The target is LALA0S01e03532g1_1, a Lachancea protein, or possibly one domain of it: MSTCGLKLSTLLRGSRSNVLGIGTDIVHLPRFAKLMARDASIKDMRTNERVLSKFMHTVELSKLQRMREERYQEKALVQFVAGVWATKEAVYKSLSSRLDHDKTALPPAKYIYTQLCYKTNDSNGSPKVVIDPKLANVYPNFKQDFIEKTEFLLSLSHDDSYLVSFVCHVSV

The starting design was a 67-residue minibinder: GKSRYSAFILINKKKRKSMGLLFDTENKEIAALAIIDLDTKEEMQLPDAPTEENRKIAEKIIKDFLS

Co-folded model of the target and the binder:
């Protein structure tokens, strides 16, 4: 039923807009924690890394490993992983909702989740998305048409029950 | 260029919805917003351009969200 909303947002885009697309996502944290705990991969570090590497960038996987080594509580680990997931979903939606290009030829979702960008924090501790500066030129048309001279703005909010992401893909 | 946009999330647990809002600090206008249902994850992406018509639509949607 969201087809009407997608068409409305694209019909109302103005010529002076620097916003190329937007996306949002939500994670129910207790349910997400149960899924992570019940998966045998959480108890097996190699299997856990194999599952998470399907949607996490190596920078994010390295951070998760450091948090484990520093003995962060399970809630904090779950919240971090949920934040990465919700952010990547919102990034993908911000790309797939653009109308200034044919629906098109986005790279596979795994590429967008694991290679294109990573979630980190700025010097003030605020969450941000960084387009990987070492991004290989595997999809040169995508890089030229969708990524160059753009950035992803991120807002992330959570309580004990929910984590919500809001991503805006903007030209610079 | 830095700080042209401010992005916010508002959560309304009573209405069971969350709103993402992008504010254009240069033009002092709402540049984009999205609403997602906390339970179903259904989303509505609404106008992202700073036109007079889009601003009025966004203001009505925000008022309804906060009411």
């Amino acid at each position: 039923m969201s087809t009407c909303g997608l068409k409305l947002s694209t019909l109302l885009r103005g010529s002076r807009s620097n916003v190329l697309g937007i996306g949002t996502d939500i994670v129910h944290l207790p349910r997400f924690a149960k899924l992570m705990a019940r998966d045998a991969s959480i108890k097996d570090m190699r299997t856990n890394e194999r599952v998470l590497s399907k949607f996490m960038h190596t920078v994010e996987l390295s951070k998760l490993q450091r948090m484990r080594e520093e003995r962060y509580q399970e809630k904090a680990l779950v919240q971090f992983v949920a934040g990465v997931w919700a952010t990547k979903e919102a990034v993908y939606k911000s790309l797939s909702s653009r109308l200034d290009h044919d629906k098109t030829a986005l790279p596979p979702a795994k590429y967008i989740y694991t290679q294109l960008c990573y979630k980190t924090n700025d010097s003030n501790g605020s969450p941000k998305v960084v387009i990987d500066p070492k991004l290989a030129n595997v999809y040169p048309n995508f890089k030229q048409d969708f990524i160059e001279k753009t950035e992803f703005l991120l807002s992330l909010s959570h309580d004990d029950s929910y984590l919500v992401s809001f991503v805006c893909h903007v030209s610079v | 260029g830095k700080s042209r946009y401010s992005a916010f999330i508002l959560i309304n647990k009573k209405k069971r919805k969350s709103m993402g809002l992008l504010f254009d600090t240069e033009n002092k206008e709402i540049a984009a917003l999205a609403i997602i249902d906390l339970d179903t994850k259904e989303e509505m992406q609404l106008p992202d351009a700073p036109t007079e018509e889009n601003r009025k639509i966004a203001e009505k949607i925000i008022k309804d969200f906060l009411s």

The site lay mostly on target strands, where Ile22, Thr24, Ile26, Val164 and Phe166 formed a largely nonpolar surface that met the binder's own strands. The target also presented charged groups, with Lys93 on a helix and Arg13, Arg16 and Asp159 in loops. All structures and binding effects here were computed, and none was measured. Each mutant was made from the best design so far, called the parent, and compared with it.

## Leu22→Val

Leu22→Val, in the binder's second strand, reduced predicted binding. Valine still met target Phe166 and Cys168, but the binder moved and lost contacts with target Val19, Ile22 and Tyr162. The shorter side chain may have held its place at their expense.

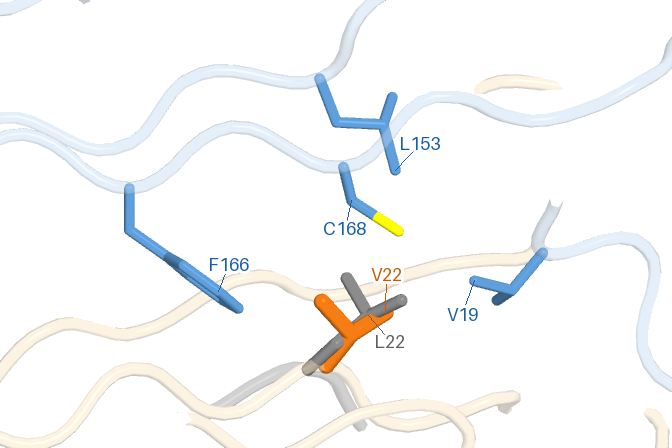
Binder Leu22→Val, with the old side chain gray, the new one orange, and target Val19, Leu153, Phe166 and Cys168 blue. These views use one predicted model apiece and draw its polar contacts as dashes; the text goes by what most predictions agree on, which may be fewer bonds.

## Leu22→Gln/Ala49→Pro

Leu22→Gln/Ala49→Pro came out far behind in the prediction. The parent's Leu22 had rested against target Phe166 and Cys168, and its loop residue Ala49 against target Arg13. The mutant could not be placed reliably. A polar amide on a nonpolar patch, a stiffened loop, or both could have been responsible.

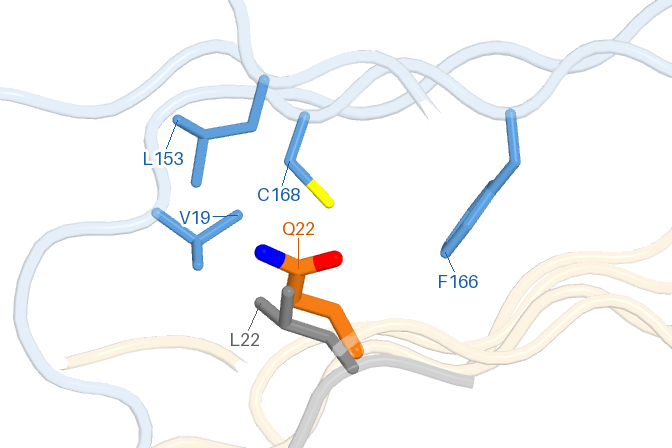
Binder Leu22→Gln with target Val19, Leu153, Phe166 and Cys168.

## Arg4→Gly/Lys13→Arg

Computed binding went down with the loop replacements Arg4→Gly/Lys13→Arg. The new arginine kept lysine's salt bridge to target Asp159, while glycine gave up faint contacts with target Arg16 and Asn18. Binder Leu38 also left target Tyr162. The effects of the two replacements could not be separated.

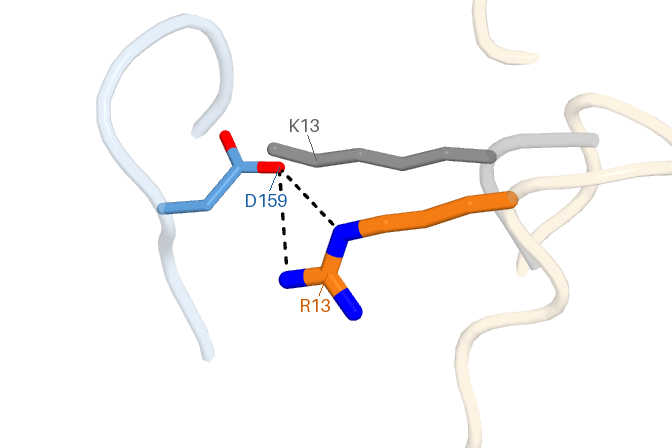
Binder Lys13→Arg with target Asp159.

## Glu43→Tyr

Glu43→Tyr, in the binder's fourth strand, was predicted to be damaging. Both side chains lay against target Thr24, but only glutamate formed a salt bridge with target Lys93. Losing that charge pair probably explained the decline.

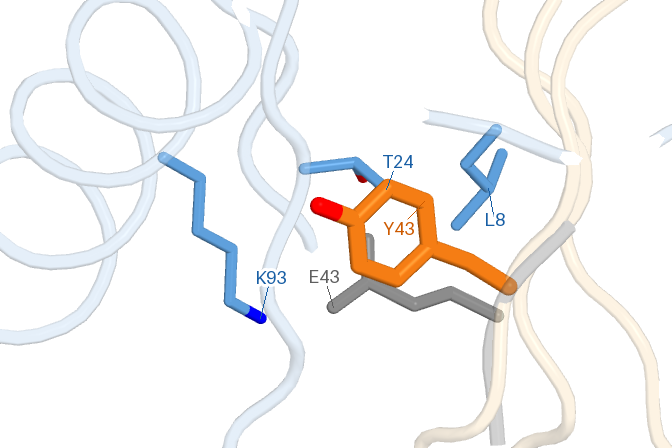
Binder Glu43→Tyr with target Leu8, Thr24 and Lys93.

## Lys41→Gly

Lys41→Gly improved predicted binding, and this mutant became the parent. The fourth-strand lysine had leaned on target Ile26 and hydrogen-bonded to its backbone, whereas glycine only grazed it. The binder resettled, bringing its Ala7 against target Phe166. The benefit may therefore have come from the overall fit, since local contact was lost.

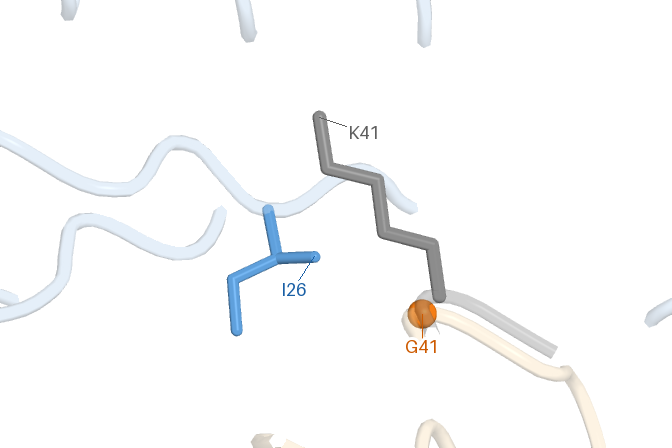
Binder Lys41→Gly with target Ile26.

## Arg4→Ile

With Arg4→Ile, computed binding fell sharply. In the new parent, binder Arg4 donated a hydrogen bond to the backbone of target Arg16. Isoleucine, whose side chain has no donor, found no lasting partner, suggesting that this loop position suited a long polar group.

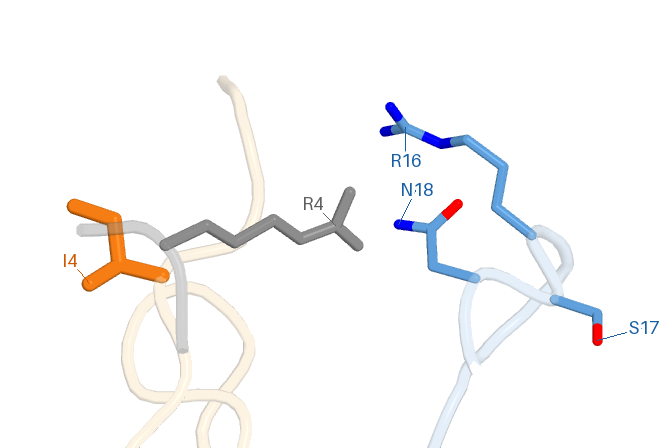
Binder Arg4→Ile with target Arg16, Ser17 and Asn18.

## Glu43→Phe

Glu43→Phe greatly reduced predicted binding. The ring lay against target Gly5 and Leu8, abandoning glutamate's contact with Thr24 and its salt bridge to Lys93. As with tyrosine, aromatic surface apparently could not substitute for the charge.

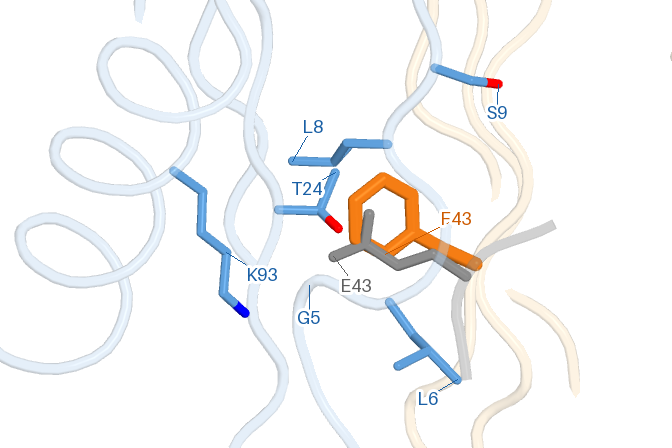
Binder Glu43→Phe with target residues including Gly5, Leu8, Thr24 and Lys93.

## Ile11→Arg

Ile11→Arg, in the binder's first strand, was predicted to be very damaging. Isoleucine had only brushed target Ser157. Arginine formed a salt bridge with target Asp159, but binder Lys13 lost its own, and binder Ala34 left target Phe166. The added charge seemed to compete for a partner already in use.

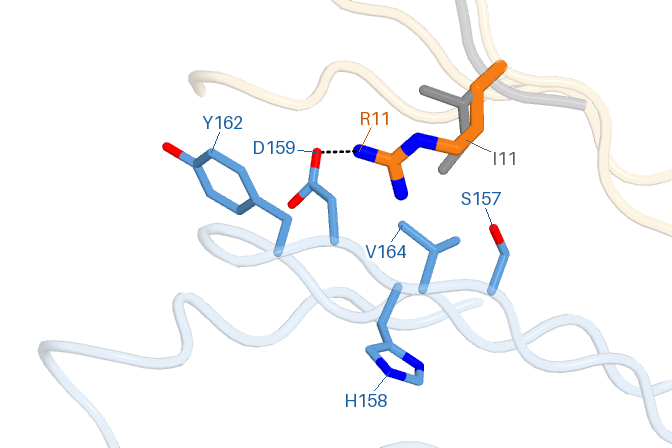
Binder Ile11→Arg with target residues including Ser157 and Asp159.

## Ala32→Leu

The Ala32→Leu mutant fell far behind in the prediction. Alanine, on the binder's third strand, had lightly touched target Thr10, Leu12 and Ile22, and with leucine no dependable complex emerged. There was probably too little room for a larger side chain.

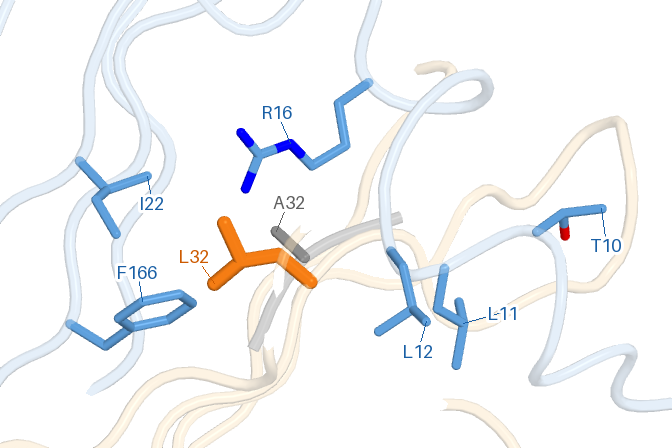
Binder Ala32→Leu with target residues including Thr10, Leu12 and Ile22.

## Gln45→Ile

Computed binding dropped steeply with Gln45→Ile. The fourth-strand glutamine had skimmed target Leu6, Lys7 and Leu8, while isoleucine settled against target Ile22. The repositioned binder also gained contacts with target Phe166 and Tyr162, so the contacts did not explain the loss.

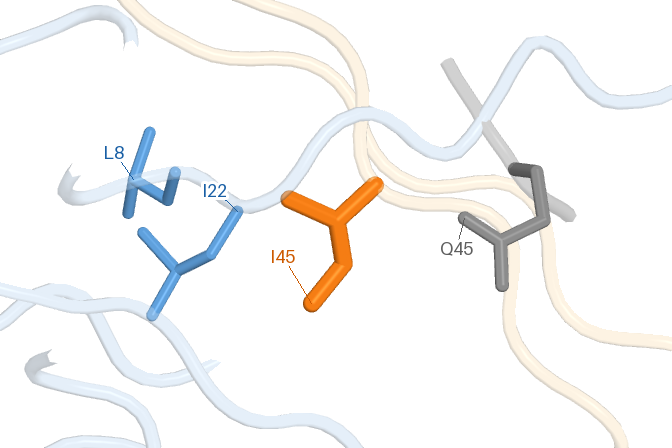
Binder Gln45→Ile with target Leu8 and Ile22, the old binder superimposed on the new pose.

## Glu43→Gln

Glu43→Gln left predicted binding much reduced. Glutamine stayed against target Thr24 and hydrogen-bonded to it, but the salt bridge to target Lys93 disappeared. Because glutamine is nearly glutamate's shape, this was the clearest suggestion that the negative charge itself mattered.

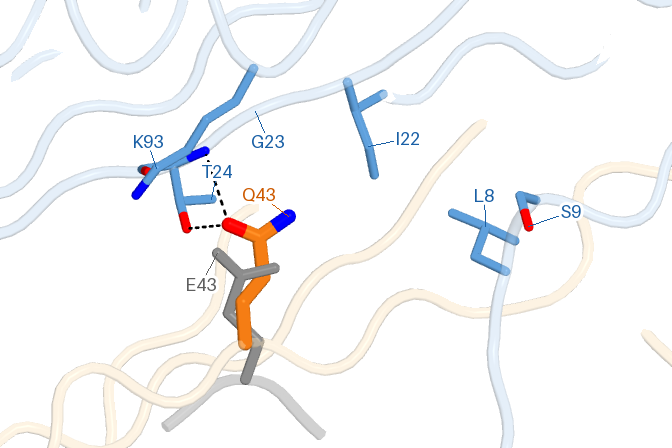
Binder Glu43→Gln with target residues including Thr24 and Lys93.

## Asn27→Asp

Asn27→Asp, in a binder loop, came out behind in the prediction. Asparagine had made glancing contact with target Arg16. Aspartate might in principle have paired with that arginine, but it held no persistent contact with the target.

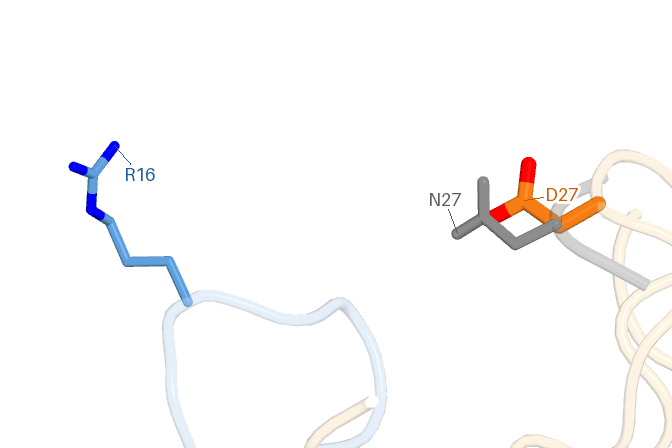
Binder Asn27→Asp with target Arg16.

## Lys13→Glu/Ala34→Gly

Lys13→Glu/Ala34→Gly was predicted to be severely damaging, and the binder's placement became uncertain. The first replacement reversed a charge that had paired with target Asp159. The second removed a methyl group that had met target Thr24 and Phe166, and may have loosened the binder's third strand. Either could have caused the loss.

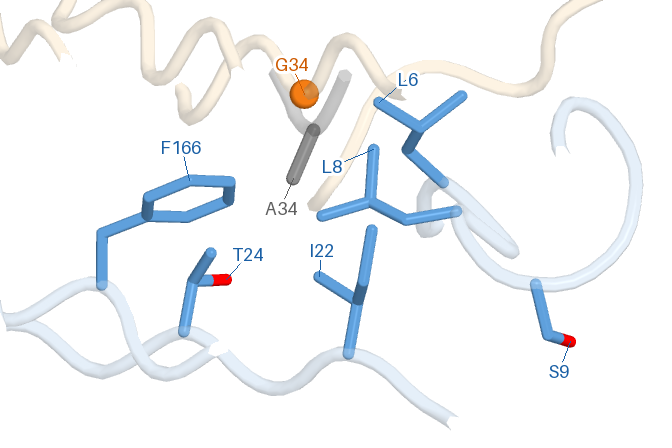
Binder Ala34→Gly with target residues including Thr24 and Phe166.

## Glu42→Lys/Gln45→Leu

Glu42→Lys/Gln45→Leu came out ahead in the prediction, and both replacements were carried forward. Binder position 42 had no stable target contact before or after. Leucine traded glutamine's faint contacts for target Ile22, and as the binder moved, its Pro47 also reached Ile22 and its Asp48 met target Arg13. Binder Glu43, however, drew near the like-charged target Asp25.

Isoleucine at position 45 had also reached Ile22 yet fared badly, so that contact alone was not enough. Leucine's different branching, the charge reversal at 42, or both may have helped.

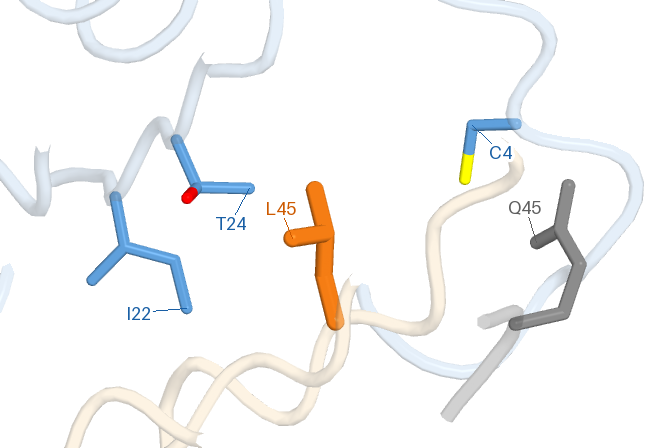
Binder Gln45→Leu with target Cys4, Ile22 and Thr24, the old binder superimposed on the new pose.

## Asp48→Glu

Asp48→Glu sent computed binding far down. The loop aspartate had touched target Arg13 and hydrogen-bonded to the backbone of target Gly14. Glutamate lost that bond while gaining a salt bridge to Arg13 and contact with target Leu11. Binder Ala34 and Glu43 both left target Thr24, which perhaps outweighed the gains.

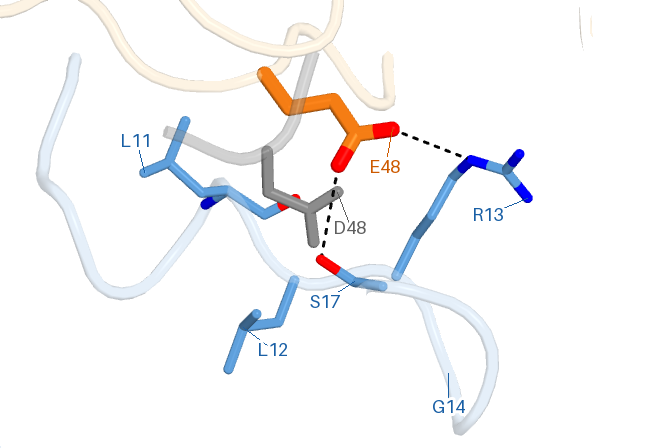
Binder Asp48→Glu with target residues including Leu11, Arg13 and Gly14.

## Arg16→Lys

Predicted binding was strongly reduced by Arg16→Lys, in the binder's second strand. Arginine's light contact with target Tyr162 vanished, as did contacts of binder Ala34 and Pro47 with target Thr24 and Ile22. Positive charge alone seemed insufficient, although the small local change hardly explained so large a loss.

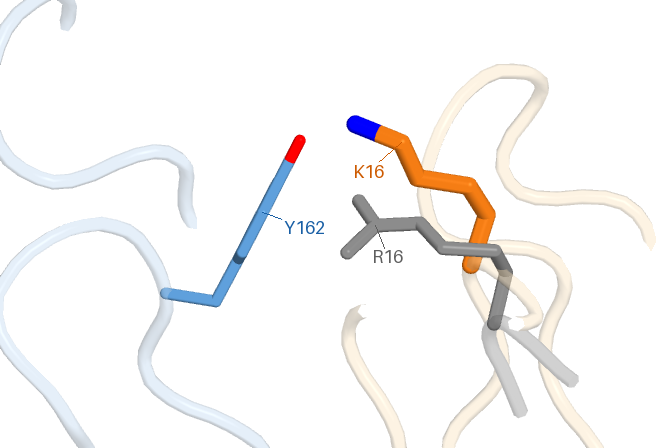
Binder Arg16→Lys with target Tyr162.

## Pro50→Asp

Computed binding went up with Pro50→Asp, which became the parent. The loop proline had no regular partner, whereas aspartate just reached target Arg16 and Ser17. Binder Lys13 also nestled against target Asp159, while binder Asp48 left target Arg13. Attraction to target Arg16 or a freer backbone may have contributed, though the new aspartate formed no salt bridge.

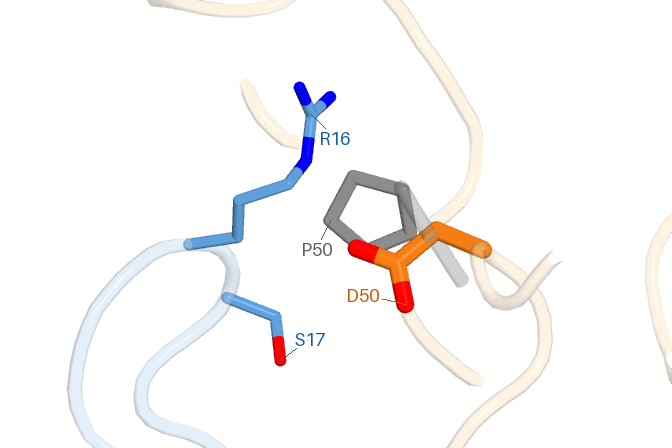
Binder Pro50→Asp with target Arg16 and Ser17.

## Leu38→Ile

Leu38→Ile left predicted binding essentially unchanged, and the parent was kept. From this binder loop, both isomers covered target Ile26 and Tyr162, a patch that apparently accepted either shape.

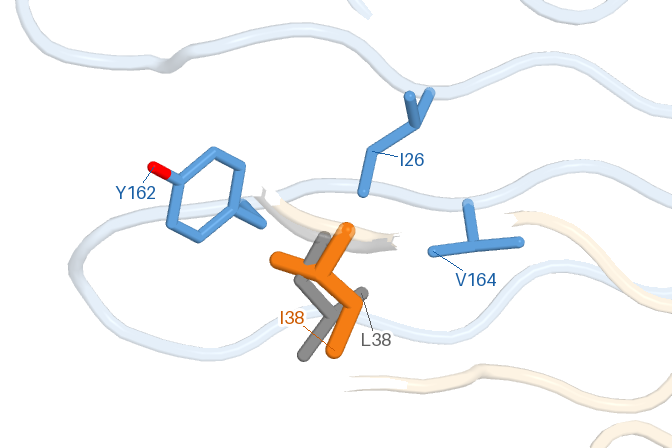
Binder Leu38→Ile with target Ile26, Tyr162 and Val164.

## What the predictions favored

The best design carried Lys41→Gly/Glu42→Lys/Gln45→Leu/Pro50→Asp and came out far ahead of the start, with a confidently predicted interface: GKSRYSAFILINKKKRKSMGLLFDTENKEIAALAIIDLDTGKEMLLPDADTEENRKIAEKIIKDFLS

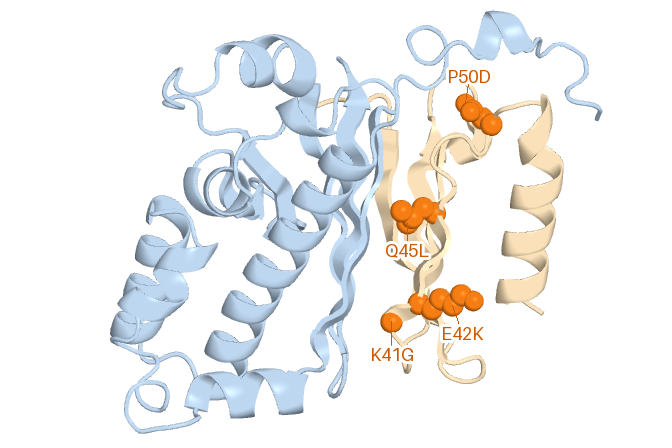
The whole final complex, with the target pale blue, the binder pale orange, and side chains that differ from the start as orange spheres.

The predictions favored a nonpolar binder face across the target's strands. Binder Ile9 lay on target Val164, Phe166 and their neighbors, Tyr5 on target Leu153 and Val170, and Leu22 on target Cys168. Binder Ile36 and Leu38 covered target Ile26, while binder Leu45, introduced together with Lys42, joined Pro47 at target Ile22. Small residues suited binder positions 32 and 41, and either leucine or isoleucine served at 38.

Around that face, the favored binder had an acid at 43 for target Lys93, a base at 13 for target Asp159, and arginines at 4 and 16 for the target's Arg16 backbone and Tyr162, respectively. Binder Asn27, Glu29 and Asp50 lay near target Arg16, with Glu29 forming a salt bridge.

The predictions argued against neutralizing binder Glu43, enlarging Ala32, shortening Leu22 or adding a competing base at 11. Even conservative replacements at binder positions 16 and 48 were costly in the models, and a new salt bridge gave no predicted advantage when established contacts were lost along with it.